User: A histidine lying between two cysteines marks the site on my target, the copper chaperone CopZ from Actinomycetes. The binder is a 92-residue minibinder.

Target: MSNTQSFTVEGMSCSHCENAIIKEVGKLEGVSGIHVSAQEGTLVIDSMGSASVADVISAVDEAGFDASAS

Starting binder: SMRRRVERVERRFVELLSEIRRESDDPELRGVMDHLERVLRKAIAKAGRLSRRTIRERITEMADDLKEVLRKKMPDRADEFIRRIDEIVDLV

Folding the sequences together gives this model.
Amino acid sequence: MSNTQSFTVEGMSCSHCENAIIKEVGKLEGVSGIHVSAQEGTLVIDSMGSASVADVISAVDEAGFDASAS
Amino acid sequence: SMRRRVERVERRFVELLSEIRRESDDPELRGVMDHLERVLRKAIAKAGRLSRRTIRERITEMADDLKEVLRKKMPDRADEFIRRIDEIVDLV
């Protein structure tokens, strides 16, 4: 029932960036796990719902960064 | 308009951040300043779609992050920069 989605995130440079992404992505329905690394520029989402790739990209945009599916 | 208001806030922040960059090359401080600028540019792009409250909340969160790093990395200058940050946030 859960899905794992991976993204590359441009512009992350510190832990404050990670926290901003966690906050915005955490607002999405069905997200059960959020794993972000500013050092690697990666975001991995575990989802039990219908959070789409577009929804995640939009949430990352709200946090101030640009994501693409990897 | 909200776009022009956020644009004015951005200009004031750019001036302040330029001063901070002249006094420090700290990578954590650079990272939070870059993030603030990204948030401001996105807020300008979305000014017709976001409420004033949403825009103010985002800018305030980023301003608080910048203040925290300033206190840690530039303690002798932090009070002056923080005062100026507060003045800029009040423009929103």
């Amino acid at each position: 029932m859960s899905n794992t989605q991976s993204f590359t995130v441009e512009g992350m440079s510190c832990s404050h960036c990670e926290n901003a992404i966690i906050k915005e992505v955490g607002k999405l329905e069905g997200v059960s796990g959020i794993h972000v690394s500013a050092q690697e520029g990666t975001l991995v989402i575990d989802s039990m719902g219908s959070a789409s790739v577009a929804d995640v990209i939009s949430a990352v945009d709200e946090a101030g960064f640009d994501a693409s599916a990897s | 308009s909200m776009r022009r208001r956020v644009e004015r806030v951005e200009r004031r922040f750019v001036e302040l951040l330029s001063e901070i960059r002249r006094e420090s090359d700290d990578p954590e401080l650079r990272g939070v300043m870059d993030h603030l600028e990204r948030v401001l540019r996105k807020a300008i792009a979305k000014a017709g779609r976001l409420s004033r409250r949403t825009i103010r909340e985002r800018i305030t969160e980023m301003a608080d992050d910048l203040k925290e790093v300033l206190r840690k990395k530039m303690p002798d200058r932090a009070d002056e920069f923080i005062r100026r940050i507060d003045e800029i946030v009040d423009l929103v």

How do they meet?

Model: Every structure and binding outcome here is computed, not measured. On binder helix 2, H35 rests against target C17 and F65 and hydrogen-bonds to the A63 backbone, while R38, K42 and K46 face the target's acidic D61, E62 and D66. On binder helix 3, R58 pairs with target E62, E61 pairs with target K23, and D65 and V69 lie against that histidine, H16. This design is the first baseline.

User: Is H35→Y in the binder a gain-of-affinity edit?

Model: No, predicted affinity falls. The mutant has no reliable pose, so there are no new contacts to compare with histidine's fit against target C17, F65 and A63. The cause stays unclear.

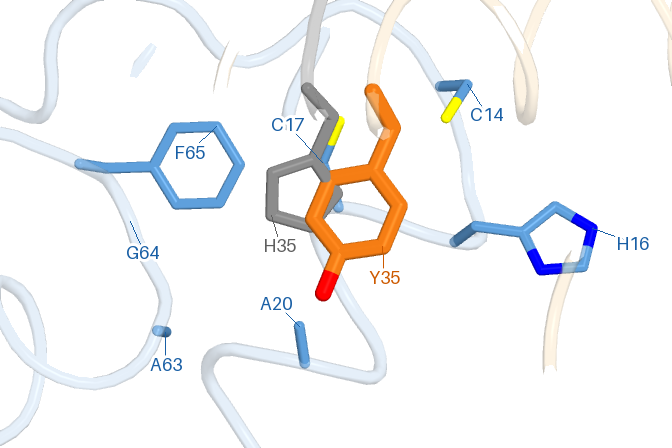
H35→Y near target C17, A63 and F65, with the old side chain gray, the new one orange and target residues blue. The close-ups each come from a single predicted structure, whose polar contacts are dashed; some don't hold up in repeat predictions, and the text doesn't count them.

User: Can I order H35→Y/K42→R/L66→V without worrying about losing binding?

Model: No, binding is predicted to drop. Binder K42 normally bridges target D61 and D66, while binder L66 has no lasting contact. The placement is uncertain, and since tyrosine alone already fares worse, this says little about the other edits.

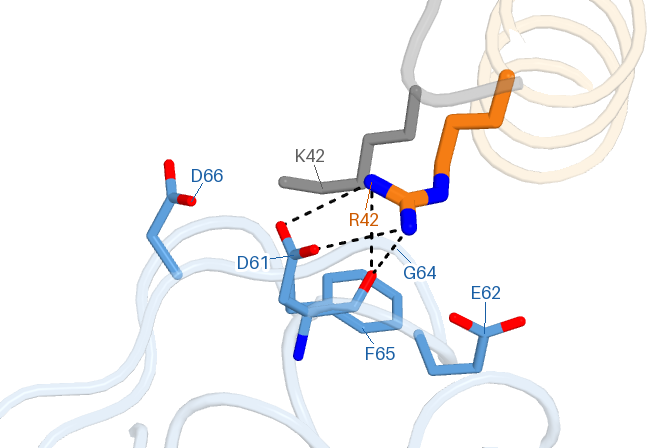
K42→R beside target D61, F65 and D66.

User: Predict the outcome of E57→R/E61→R on complex formation.

Model: It is predicted to be about unaffected, so the baseline stays. Both new helix 3 arginines form salt bridges with target E62, and R61 also reaches target E24, but the old glutamate's pairing with target K23 disappears. That trade may roughly cancel out.

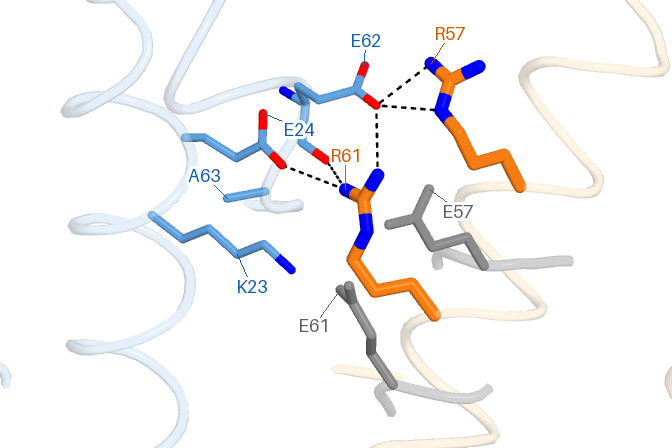
E57→R and E61→R near target K23, E24 and E62.

User: Is the K46→M mutant going to bind worse?

Model: Yes, worse in the prediction, with no dependable pose. Binder K46 pairs with target D61 and E62. Methionine has similar length but no charge, which suggests that the charge is what counts here.

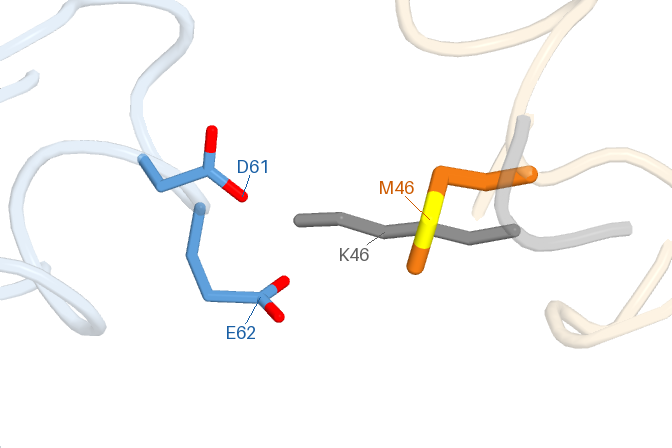
K46→M beside target D61 and E62.

User: What's the binding outcome of E28→L/H35→K/E68→A?

Model: A predicted reduction, and the complex is poorly defined. Binder E28 and E68 only graze target H16, whereas H35 sits against target C17 and F65. A flexible, charged lysine may suit that nonpolar patch badly, but the edits are not separated.

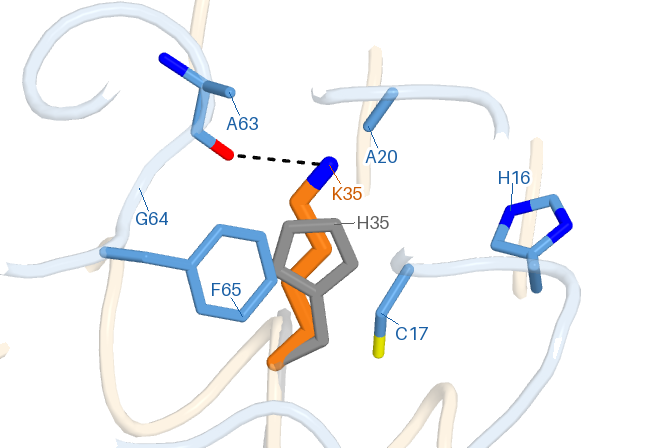
H35→K near target H16, C17 and F65.

User: How's binding affected by D34→E?

Model: It isn't, really, as modelled. The longer helix 2 side chain gains a hydrogen bond to target S13, and binder E28 gains one to target H16, but binder R38 loses its salt bridge to target D66. The starting design remains the baseline.

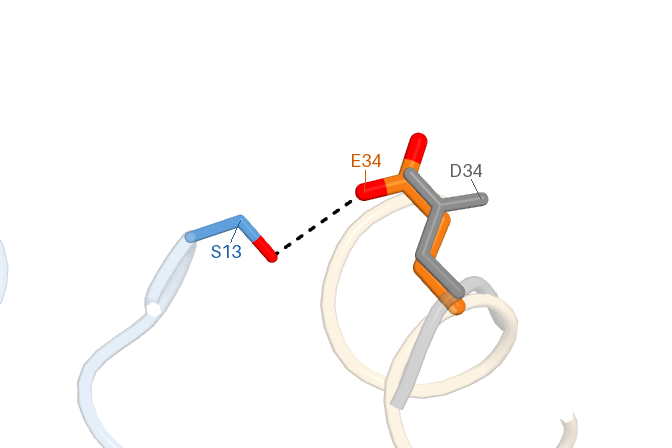
D34→E beside target S13.

User: Is H35→Y/E61→R/M62→R a gain-of-affinity combination?

Model: Yes, predicted affinity improves greatly, and this becomes the baseline. Binder Y35 keeps histidine's contacts and extends across target H16 and A20. Binder R61 swaps target K23 for E62, R62 brushes target A20 where methionine had no stable contact, and the G31 backbone bonds to target S13. Tyrosine alone is unfavorable and R61 appears earlier in a neutral pair, so the gain seems to depend on the combination.

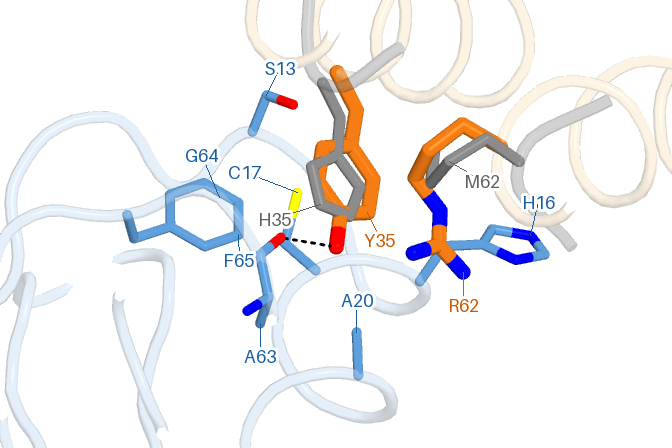
H35→Y and M62→R near target H16, C17, A20 and F65.

User: Can I order K42→A/R58→H without risking binding?

Model: No, binding is expected to drop sharply, and no convincing pose emerges. In this baseline, binder K42 pairs with target D66 and R58 with target E62. Alanine and a mostly neutral histidine probably cannot replace those long positive side chains, though each one's share is unknown.

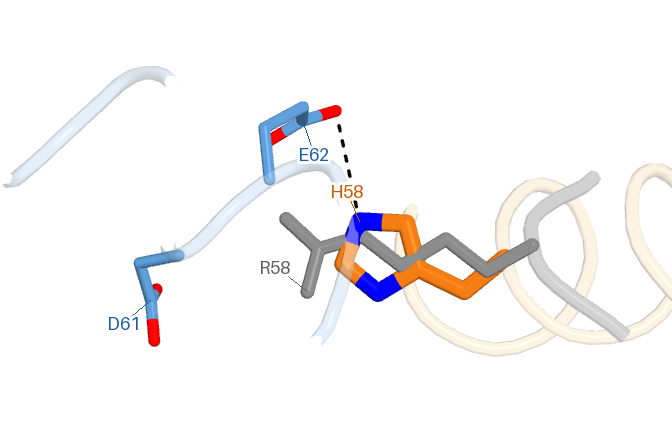
R58→H beside target D61 and E62.

User: Predict the outcome of K42→R on complex formation.

Model: It is predicted to be favored, and R42 joins the baseline. Lysine pairs only with target D66. Arginine bridges both D61 and D66, hydrogen-bonds to the G64 backbone and lies against G64 and F65. Its broad, flat guanidinium group can serve several partners at once, apparently outweighing binder R38's lost bond to the target E10 backbone.

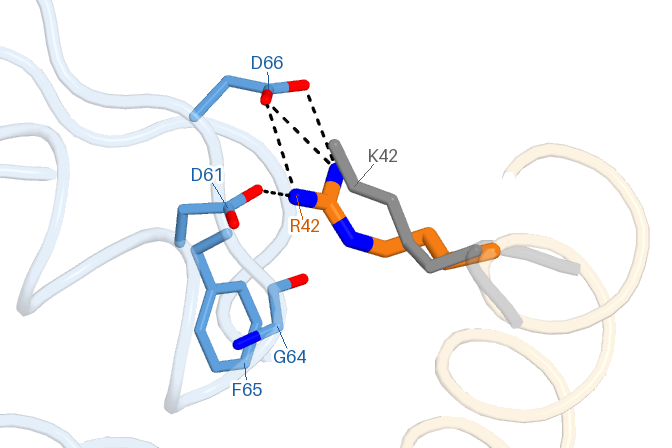
K42→R among target D61, G64, F65 and D66.

User: Is the R58→Q mutant going to bind worse?

Model: Yes, it is modelled as much worse. Binder R58 leans on target E62 and forms a salt bridge with it, whereas glutamine hardly reaches it. Binder R61 loses its E62 pairing too, suggesting that R58 helps hold this part of helix 3 in place.

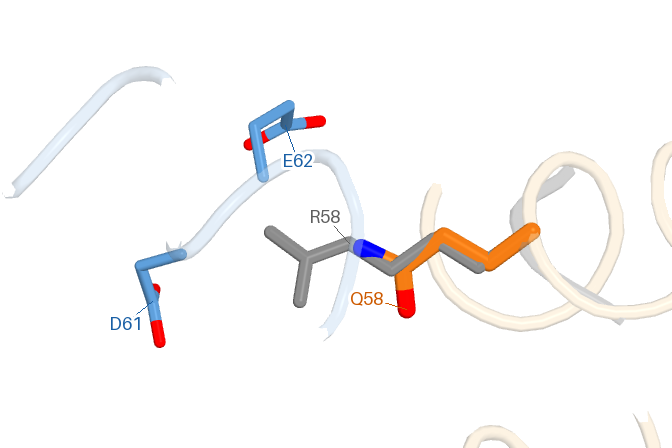
R58→Q beside target D61 and E62.

User: What's the binding outcome of R38→K?

Model: A large predicted reduction, without a trustworthy pose. Binder R38 lies on target F65, bonds to the G64 backbone and pairs with D66. Lysine keeps the charge, so arginine's shape and hydrogen bonding probably matter.

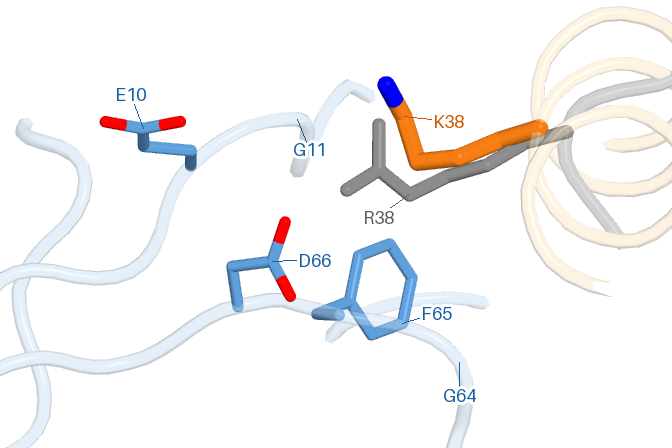
R38→K near target G64, F65 and D66.

User: How's binding affected by Y35→F/R61→Q?

Model: Negatively, by prediction. Binder F35 covers the same target residues as tyrosine but, lacking the hydroxyl, loses the bond to the A63 backbone. Binder Q61 gives up the salt bridge to target E62 and only skims K23. Either loss could be responsible.

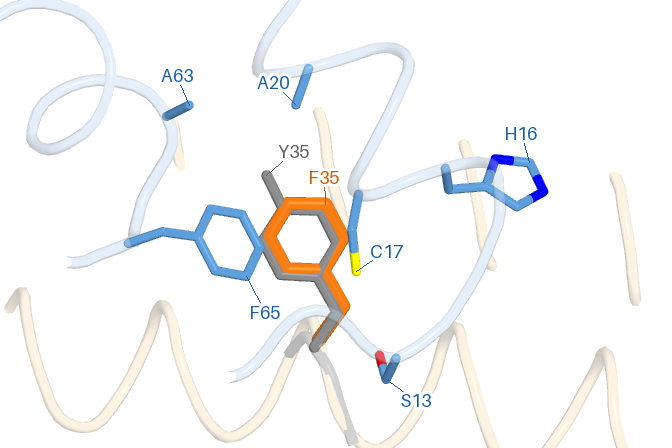
Y35→F near target H16, C17, A63 and F65.

User: Is D34→E/Y35→E a gain-of-affinity pair?

Model: No, predicted affinity falls steeply and the pose is unresolved. Binder D34 only grazes target S13, and glutamate there is neutral in the starting design. Suspicion therefore falls on replacing the Y35 ring, which covers target H16, C17, A20 and F65.

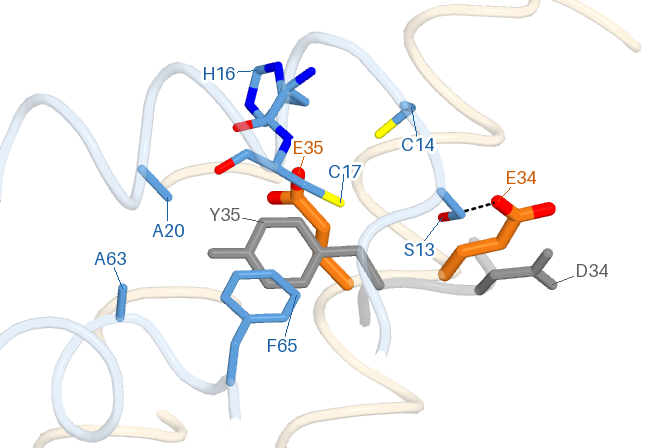
D34→E and Y35→E near target S13, C17 and F65.

User: Can I order R42→K/R61→E/R62→Q without worrying about binding?

Model: No, a large drop is expected, with no settled pose. The mutant undoes the favorable arginine at binder position 42, puts a negative charge where R61 pairs with target E62, and removes R62, which lightly touches target A20 and A63. Charge repulsion may contribute, but no edit is isolated.

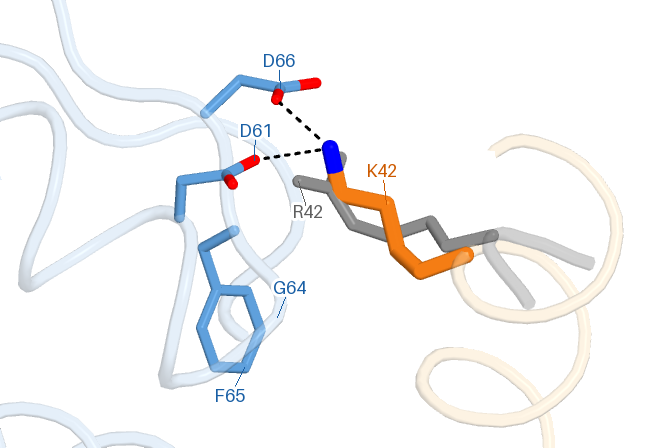
R42→K beside target D61, G64 and D66.

User: Predict the outcome of V32→T/R38→Q/R58→H on complex formation.

Model: It is predicted to be strongly disfavored, and the arrangement is uncertain. Binder V32 rests on target H16, R38 on F65 and R58 on E62. Both arginines are sensitive to single edits, so their loss could explain this without any effect from threonine.

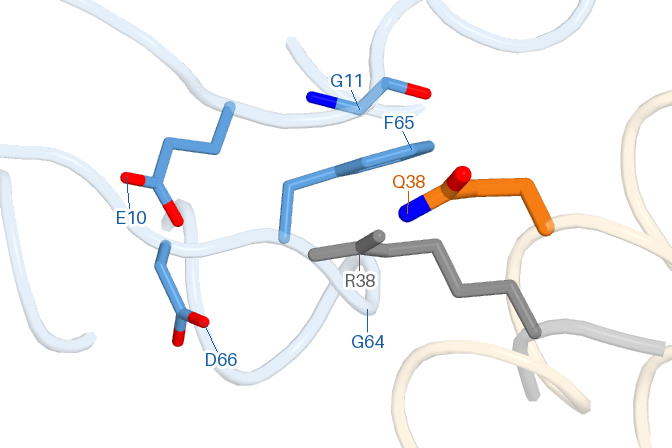
R38→Q near target G64, F65 and D66.

User: Is the Y35→L mutant going to bind worse?

Model: Yes, far worse in the model. Leucine still touches target H16 and F65 but loses C17, A20 and the A63 hydrogen bond. Binder G31 lets go of target S13, and several salt bridges rearrange. Hydrophobicity alone seems insufficient without tyrosine's reach and hydroxyl.

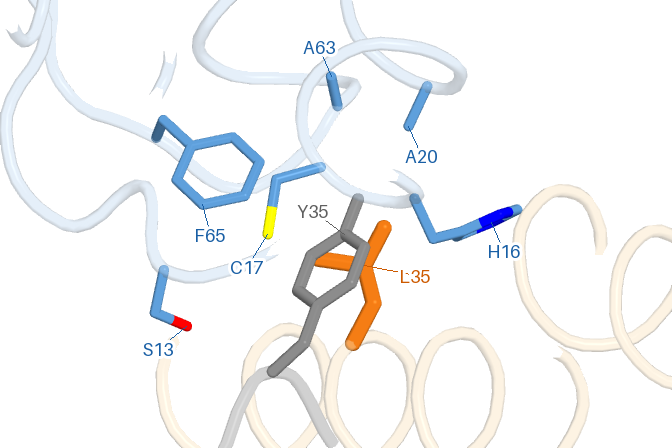
Y35→L near target H16, C17, A20 and F65.

User: What's the binding outcome of Y35→E alone?

Model: A large predicted reduction, with no credible pose. Glutamate presumably cannot cover target C17 and F65 as the ring does, and burying its charge would be costly. This edit is enough to account for the earlier drop with D34→E/Y35→E.

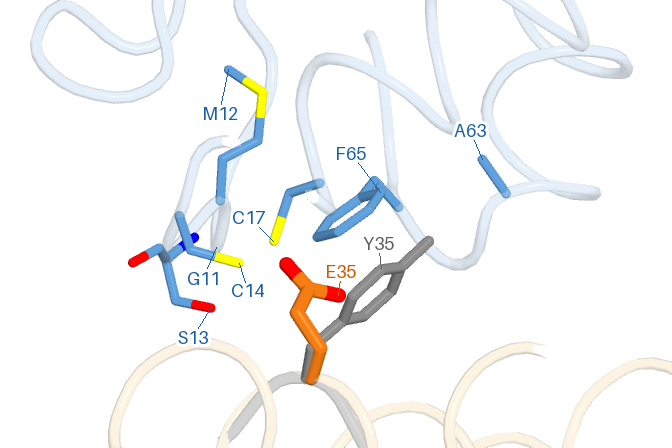
Y35→E laid onto the baseline's pose, near target C17, A63 and F65.

User: How's binding affected by D34→S/E57→R?

Model: Positively, according to the prediction, and both edits enter the baseline. Binder S34 grazes target S13 just as aspartate does, while R57 forms a salt bridge with target E62 where glutamate had no regular partner. Binder R58 also engages target D61, although R38 loses D66 and R61 approaches the like-charged target K27. A more positive binder plausibly suits this acidic surface, but neither edit can take sole credit.

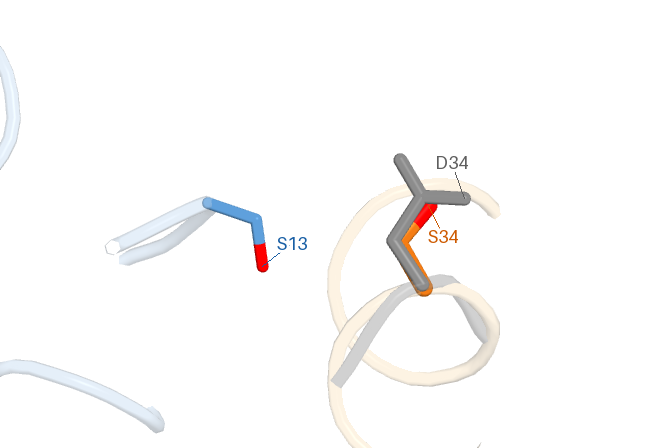
D34→S beside target S13.

User: Is R38→N a gain-of-affinity edit?

Model: No, predicted affinity falls heavily. Asparagine keeps the hydrogen bond to the target G64 backbone but no longer lies on F65. Since this baseline's R38 already lacks the D66 salt bridge, the result points toward arginine's contact with the ring, though its charge may also matter.

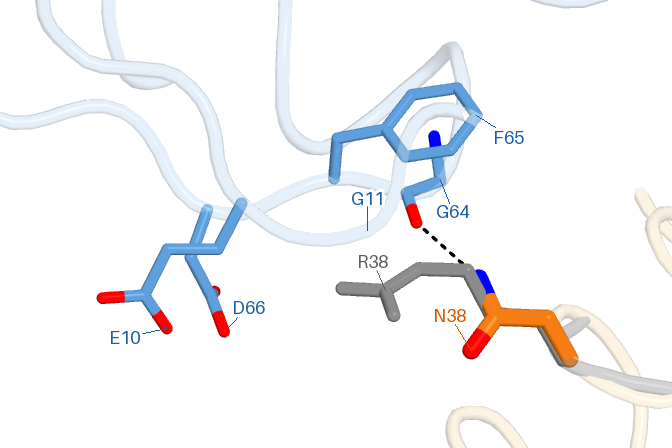
R38→N near target G64, F65 and D66.

User: Which design comes out best, and what does this target want?

Model: The best carries D34→S/H35→Y/K42→R/E57→R/E61→R/M62→R. It has a confidently modelled interface and is predicted to bind far better than the start.

Final binder: SMRRRVERVERRFVELLSEIRRESDDPELRGVMSYLERVLRRAIAKAGRLSRRTIRRRITRRADDLKEVLRKKMPDRADEFIRRIDEIVDLV

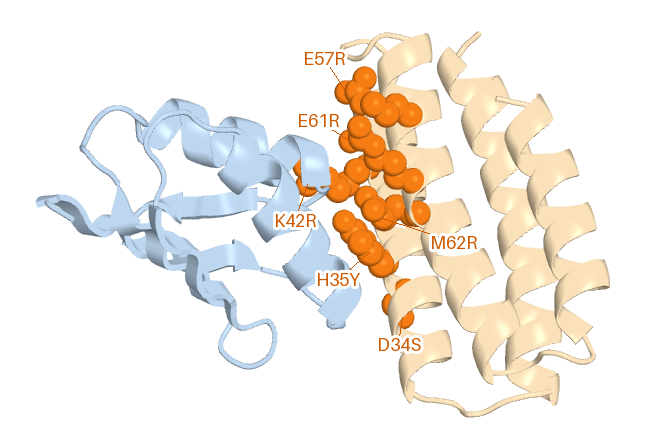
The whole final complex, with the target pale blue, the binder pale orange and side chains that differ from the start as orange spheres.

The predictions favor tyrosine at binder position 35, covering target H16, C17, A20 and F65 and bonding to the A63 backbone. Its benefit appears only in company, arriving with R61 and R62. Nearby, binder V32 and V69 rest on target H16.

Along the target's D61 to D66 stretch, they favor long positive side chains: binder R38 on F65, R42 between D61 and D66, K46 by D61, and R58 against D61 and E62. Binder R57 and R61 also pair with target E62, though their individual worth is unresolved.

They disfavor leucine or glutamate in place of binder Y35, lysine in place of R38 or R42, and neutral replacements for R38, K46 or R58. Extra salt bridges do not guarantee a predicted gain, so each edit is best judged alongside its neighbors.